Scientist: The target is a toxin from Leucobacter insecticola, possibly just one domain of it, and the binder is a nanobody, numbered sequentially along its chain.

Target: MSPELHPSARKHYRRDRLDDEAVRYAATHIFNSRPLDDEDDPRRWLMVGSDPAGRLLELVMLIFDDGYEIIIHAMKARPQFIEEL

Starting nanobody: QVQLQESGGGLVQPGGSLRLSCAASGFKVRTYLFGWFRQAPGKEREFVAASMSLFGFTNYADSVKGRFTISTDNAKNTVYLQMNSLNSGDTAVYYCAANRSFNRDAYSASQFSYWGQGTQVTVSS

Here is the predicted structure of the unmutated complex.
Amino acid sequence: MSPELHPSARKHYRRDRLDDEAVRYAATHIFNSRPLDDEDDPRRWLMVGSDPAGRLLELVMLIFDDGYEIIIHAMKARPQFIEEL
Amino acid sequence: QVQLQESGGGLVQPGGSLRLSCAASGFKVRTYLFGWFRQAPGKEREFVAASMSLFGFTNYADSVKGRFTISTDNAKNTVYLQMNSLNSGDTAVYYCAANRSFNRDAYSASQFSYWGQGTQVTVSS
Repeated sequence: MSPELHPSARKHYRRDRLDDEAVRYAATHIFNSRPLDDEDDPRRWLMVGSDPAGRLLELVMLIFDDGYEIIIHAMKARPQFIEEL
Repeated sequence: QVQLQESGGGLVQPGGSLRLSCAASGFKVRTYLFGWFRQAPGKEREFVAASMSLFGFTNYADSVKGRFTISTDNAKNTVYLQMNSLNSGDTAVYYCAANRSFNRDAYSASQFSYWGQGTQVTVSS
């Protein structure tokens, strides 16, 4: 199942020409991820995935202790963000 | 503290099956990249299989595709390697490995920060 999308994930849609389909597709085609928190069980995860057109998207997903997943950020990935992963 | 402990190795006849377990502590297995590697005497450690449960990702070395299956039990915080149709070329020490960061193209041991001690698998005629 695709993770849920928080309304905040849509804030860059117009600028980057994204929609829910592209973001959900990228969330299932992840190339890289890393935690954003320093804890042993981090909640926030930075991810880079590809949309159906082959664009690389930067996503942030929250993953809760019970396994609930929600995307809170999505935008076109910049090359420097890819290298940071 | 992250720790990995393999178990399930042993002696098996050709064509037989074994299931290896990798019990993890200090983190939840669902969000880490896991790999199984193996090393036969006098050979370099080689990639066998990888998984990232969060993304439904699995990958296998060509030599084990269709015979080996990696899987995860999040409730037991354990990763498994089911090995079927074993042959003498599968004889090795098998290692479980993990990393906080995921890269779907990484198949090298250098991508993994955490390692278990290994479990011996021997396939004998």

What is the site like?

Colleague: The target's strands present F31 through P35, R43, W45, M47, I63 and F64, while its loops add I30, L85 and the acidic D40, D41 and D65. Every structure and binding verdict here is predicted, not measured.

Scientist: I need a binder at least as good as the starting one, our working design. Does K28D clear that bar?

Colleague: No, it is predicted to fall short. K28, in the binder's CDR1, lies against target D41 and forms a salt bridge and a backbone hydrogen bond with D65. The mutant has no reliable pose, but aspartate would put negative charge beside those acids, so repulsion is plausible.

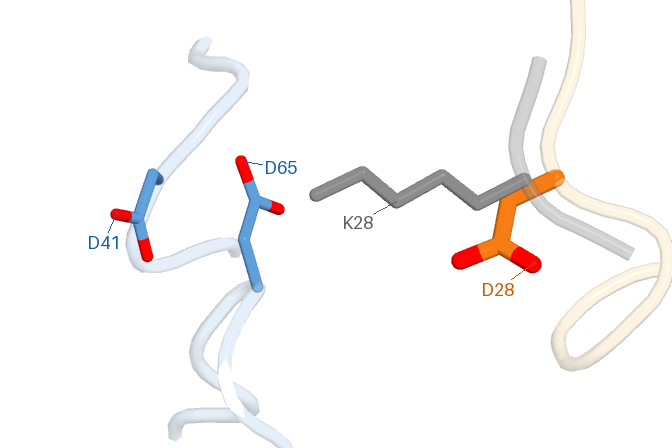
K28D beside target D41 and D65, with the old side chain gray, the new one orange and target residues blue. Dashes in these pictures mark polar contacts in a single prediction; the discussion ignores those that don't recur across predictions.

Scientist: Does F27R+R30A+F102I+R104W push affinity up or down?

Colleague: Far down, by prediction, with no dependable placement. Binder F27 only grazes target D40, but R30 pairs with target E69, a bridge alanine cannot make. In CDR3, F102 covers target I30, F31 and N32 and bonds backbone to backbone with S33, while R104 grips target I30 and F31. Any of these swaps could contribute.

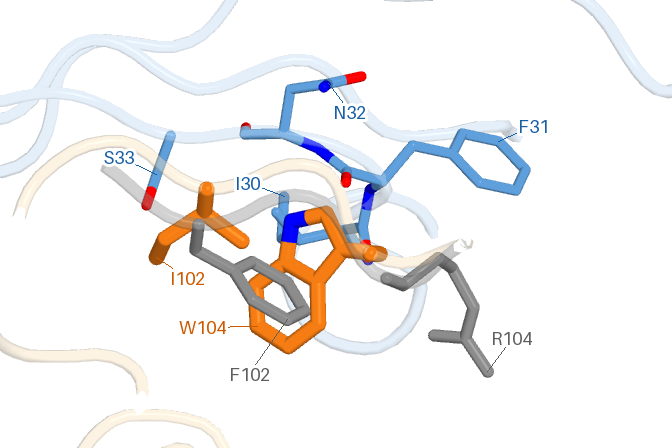
F102I+R104W laid onto the earlier pose, near target I30, F31, N32 and S33.

Scientist: Does K28Y+R30Y+F55W+R100Y improve binding?

Colleague: No, predicted binding declines and the pose is uncertain. Tyrosines give up the charges that binder K28 and R30 offer target D65 and E69, and replace R100, which hydrogen-bonds to the backbone of target D37 and E39. F55, in CDR2, rests on target I30, S33 and M47, where tryptophan may be too bulky.

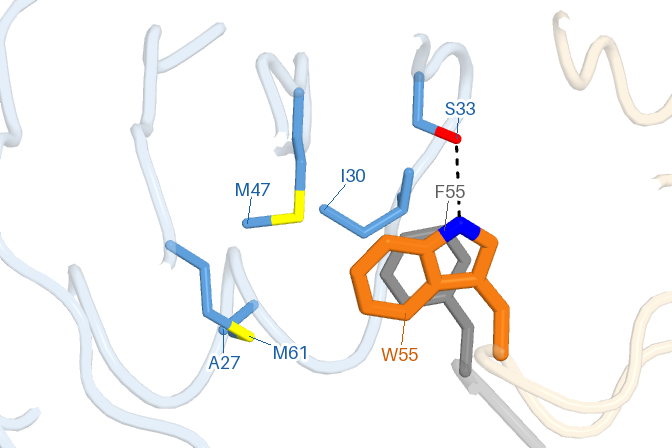
F55W near target I30, S33 and M47.

Scientist: Does M52F+R104I bind less or more avidly?

Colleague: Less avidly, the prediction says. Binder M52 only brushes target S33. R104 packs against target F31 and hydrogen-bonds to the backbone there and at I30. Isoleucine has no side-chain donor, and phenylalanine adds bulk, but without a trustworthy pose neither can be singled out.

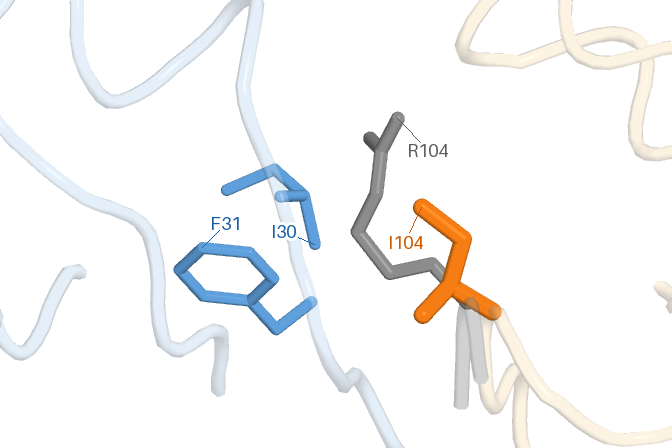
R104I beside target I30 and F31.

Scientist: Tell me if F55R+R104I compromises binding.

Colleague: Yes, binding is expected to suffer, and the complex is unresolved. Besides altering the contact with target F31, this puts a charge where binder F55 meets the greasy target I30 and M47, probably a poor match. R104I again has company, so its own effect is unknown.

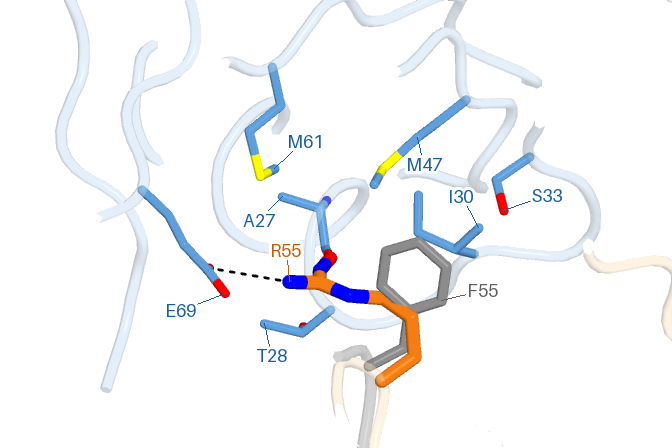
F55R near target I30, S33 and M47.

Scientist: How would you describe the impact of G26A+R30Q+F102M+R104Y?

Colleague: Strongly negative in the prediction, with no clear docking. Binder G26 hardly reaches target D40. Glutamine gives up the salt bridge to target E69, and methionine and tyrosine replace the side chains covering target F31. A flexible methionine may substitute poorly for the flat ring of F102, though that isn't isolated.

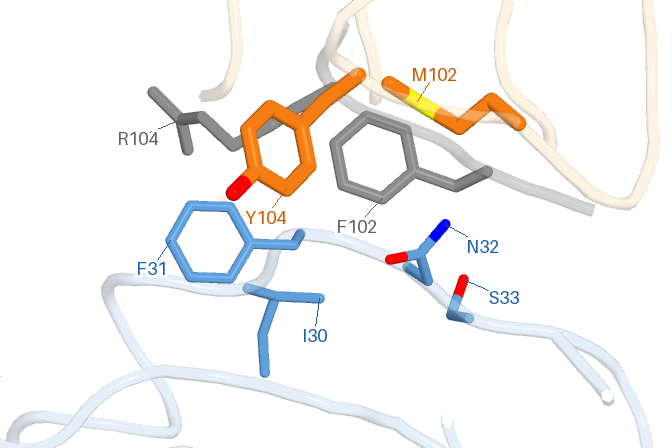
F102M+R104Y laid onto the earlier pose, near target I30, F31, N32 and S33.

Scientist: Is R104V alone at least as good as the working design?

Colleague: No, it is computed to fall short, with no reliable pose. In this setting, valine may be too short to replace arginine's packing on target F31, and its side chain cannot hydrogen-bond to target I30.

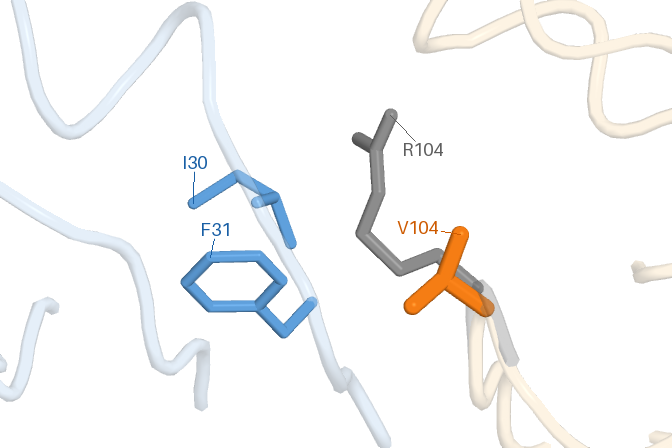
R104V beside target I30 and F31.

Scientist: Which way does R100I move affinity?

Colleague: Up, by prediction. This CDR3 position gives up its hydrogen bonds to the backbone of target D37 and E39, stays on P35 and now reaches W45. Nonpolar packing against proline and tryptophan seems worth more than those polar links. This becomes the working design.

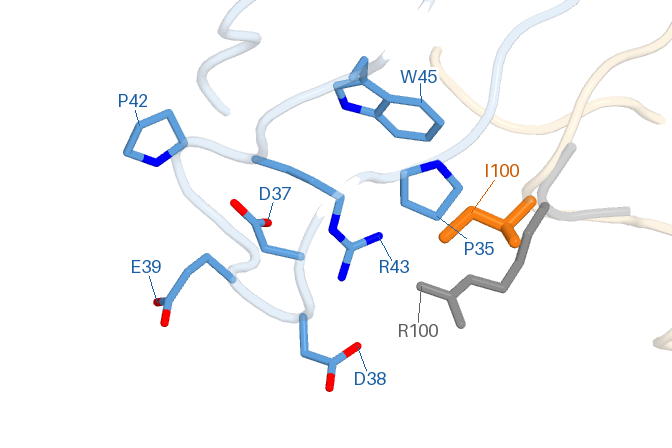
R100I near target P35, D37, E39 and W45.

Scientist: Is binding improved with R30H+F55Y+S101G+R104K?

Colleague: No, predicted binding declines sharply and the placement is doubtful. Histidine is a weak substitute in the bridge to target E69, tyrosine adds a hydroxyl near target I30 and M47, and glycine removes the side chain touching target R34. Lysine keeps the charge at binder position 104 but changes its shape. The blame can't be divided.

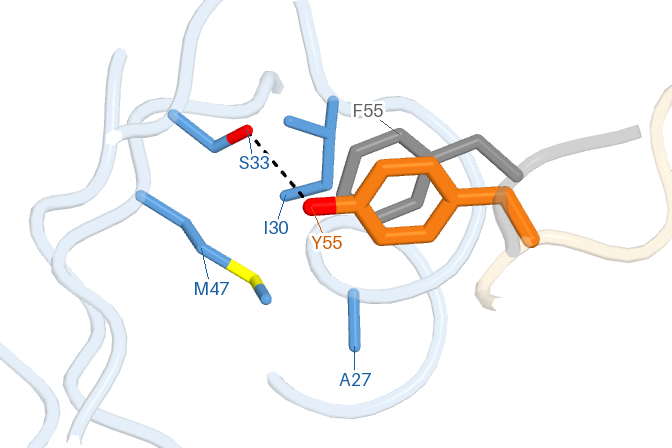
F55Y near target I30, S33 and M47.

Scientist: Is T31D+F55L+S101R+N103S a less or more avid binder?

Colleague: More avid, as modelled, so it becomes the working design. In CDR1, T31 lies on target W45 and I63; aspartate keeps W45 and forms a salt bridge with target R43. Leucine at binder 55 retains target I30 and M47 but leaves S33. R101 packs on target R34 despite their like charges, and S103, like the asparagine, only skims target F31 and N32. Elsewhere, binder K28 gains a salt bridge and backbone hydrogen bond with target D40, while R30 leaves E69. The R43 pairing is an appealing explanation, but the gain belongs to the set.

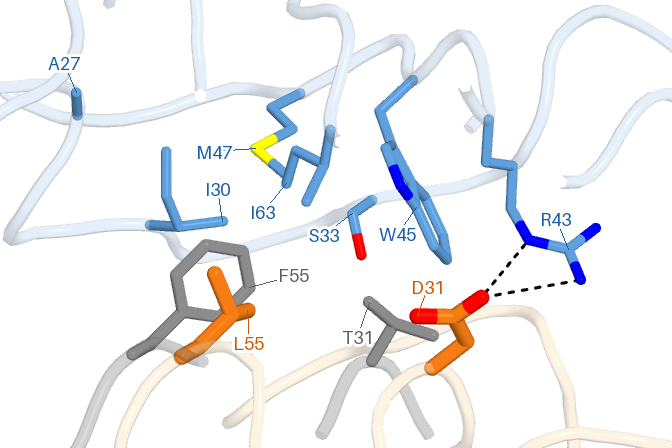
F55L+T31D near target I30, R43, W45, M47 and I63.

Scientist: Does R30M+L55F+R101Y+S103T compromise binding?

Colleague: Yes, severely, according to the prediction, and no firm pose emerges. Binder R30 now pairs with target D65 and hydrogen-bonds to the backbone of F64, which methionine's side chain cannot replicate. The other swaps restore a ring by target M47, put one by R34 and alter a marginal contact, so the cause remains open.

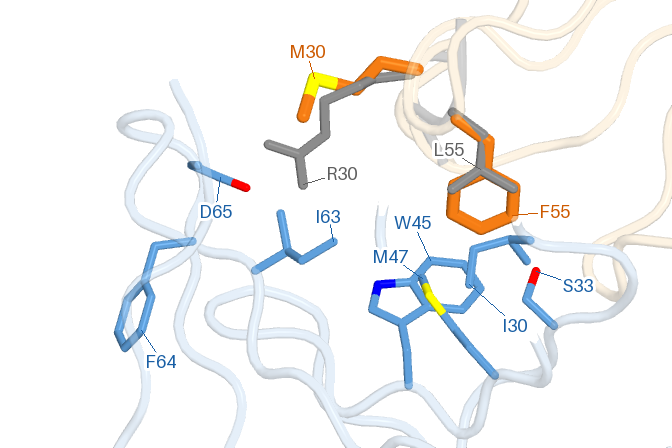
L55F+R30M laid onto the earlier pose, near target I30, M47, F64 and D65.

Scientist: What impact does D31L+L54I+F102H+R104V have?

Colleague: A very negative one is predicted, without a credible pose. Leucine forfeits the bridge to target R43, isoleucine reshapes the CDR2 contact with target W45 and I63, and histidine and valine make the cover over target F31 more polar and smaller. Each is a possible cost.

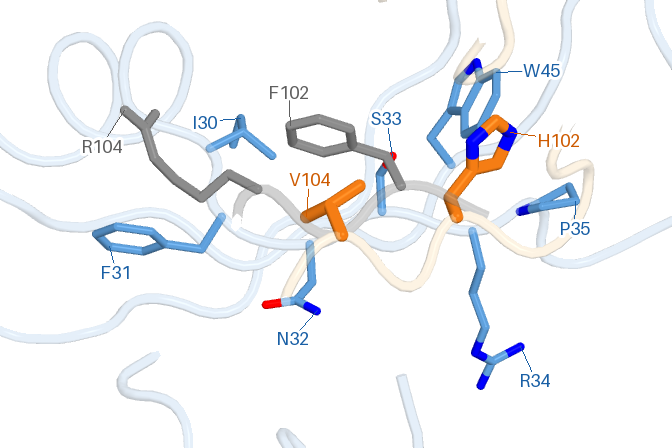
F102H+R104V laid onto the earlier pose, near target I30, F31, N32 and S33.

Scientist: Does D31T+I100R match or beat the working design?

Colleague: No, it is predicted to fall far short. Threonine returns to target W45 and I63, losing R43. Arginine keeps target P35 and bridges to D38, but loses W45. Binder K28 lets go of target D40, and R30 regains E69. The salt bridges gained apparently don't compensate, which supports D31 and I100 as a pair.

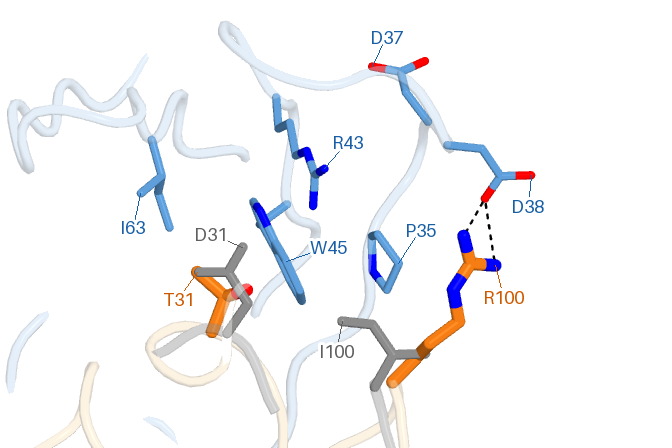
I100R+D31T near target P35, D38, R43, W45 and I63.

Scientist: Does R104I+Y107R raise or lower affinity?

Colleague: It raises predicted affinity and is carried forward. Like the arginine, binder I104 packs on target F31 and bonds to it backbone to backbone. Neither tyrosine nor arginine at binder 107 makes steady contact, so the contacts don't explain the gain. R104I also appears in earlier losing mutants, so its companions or the surrounding design probably matter.

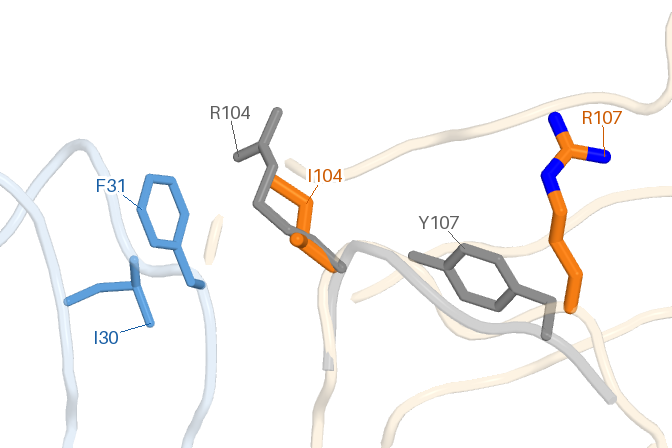
R104I+Y107R with target I30 and F31.

Scientist: Does binding improve with D31S+R101S?

Colleague: No, computed binding drops steeply and the pose becomes unreliable. Serine cannot keep the salt bridge from binder 31 to target R43, and offers target R34 less surface than R101 does. Every mutant removing D31 fares much worse, though always alongside other swaps.

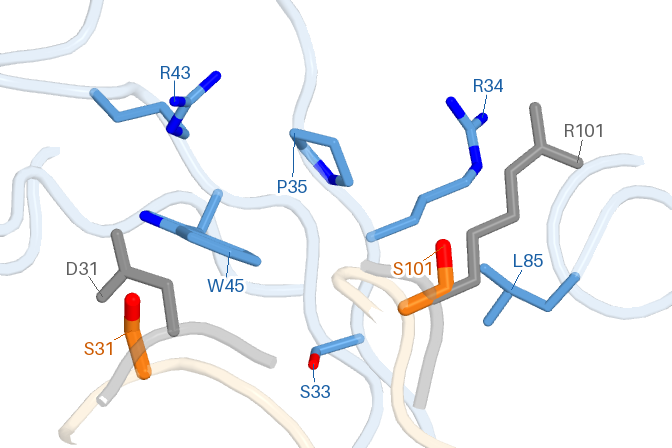
R101S+D31S near target R34, R43 and W45.

Scientist: And does R30T+L54Y+S103G+I104V bind less or more avidly?

Colleague: Much less avidly, in the prediction, with no settled pose. Threonine cannot bridge to target D65, tyrosine may crowd target W45 and I63, glycine may loosen CDR3, and valine offers less to target F31. No single swap can be blamed.

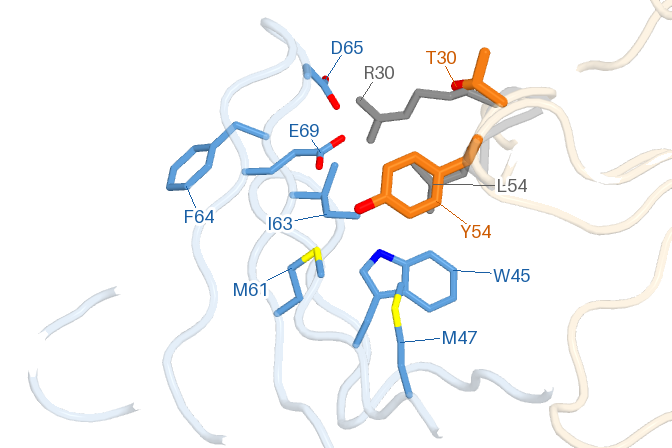
L54Y+R30T laid onto the earlier pose, near target W45, I63, F64 and D65.

Scientist: Which design is best overall?

Colleague: The one carrying T31D+F55L+R100I+S101R+N103S+R104I+Y107R. It is predicted to bind far better than the start, with a confidently modelled interface.

Its sequence: QVQLQESGGGLVQPGGSLRLSCAASGFKVRDYLFGWFRQAPGKEREFVAASMSLLGFTNYADSVKGRFTISTDNAKNTVYLQMNSLNSGDTAVYYCAANIRFSIDARSASQFSYWGQGTQVTVSS

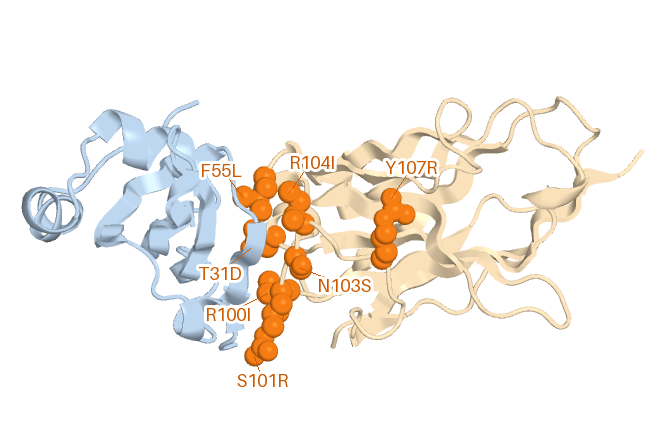
The final complex, with the target pale blue, the binder pale orange and side chains that differ from the start as orange spheres.

Scientist: So what does this target want from a binder?

Colleague: The predictions favor matched charges in CDR1: binder K28 and R30 toward the acidic loops around target D40 and D65, and D31 facing target R43. They favor aliphatic side chains over the nonpolar patches, with binder L54 on target W45 and I63, L55 on I30 and M47, and I100 on P35 and W45. Along the target's F31 to R34 strand, the best design has R101 for packing, and F102 and I104 for both packing and backbone hydrogen bonds.

Scientist: And what should it avoid?

Colleague: The predictions disfavor aspartate at binder 28, arginine rather than isoleucine at 100, and valine at 104, each compared alone. Replacing R30, D31 or F102, or putting larger or charged residues at 55, also accompanies weaker predicted binding, but only in combinations, so those cautions are less certain.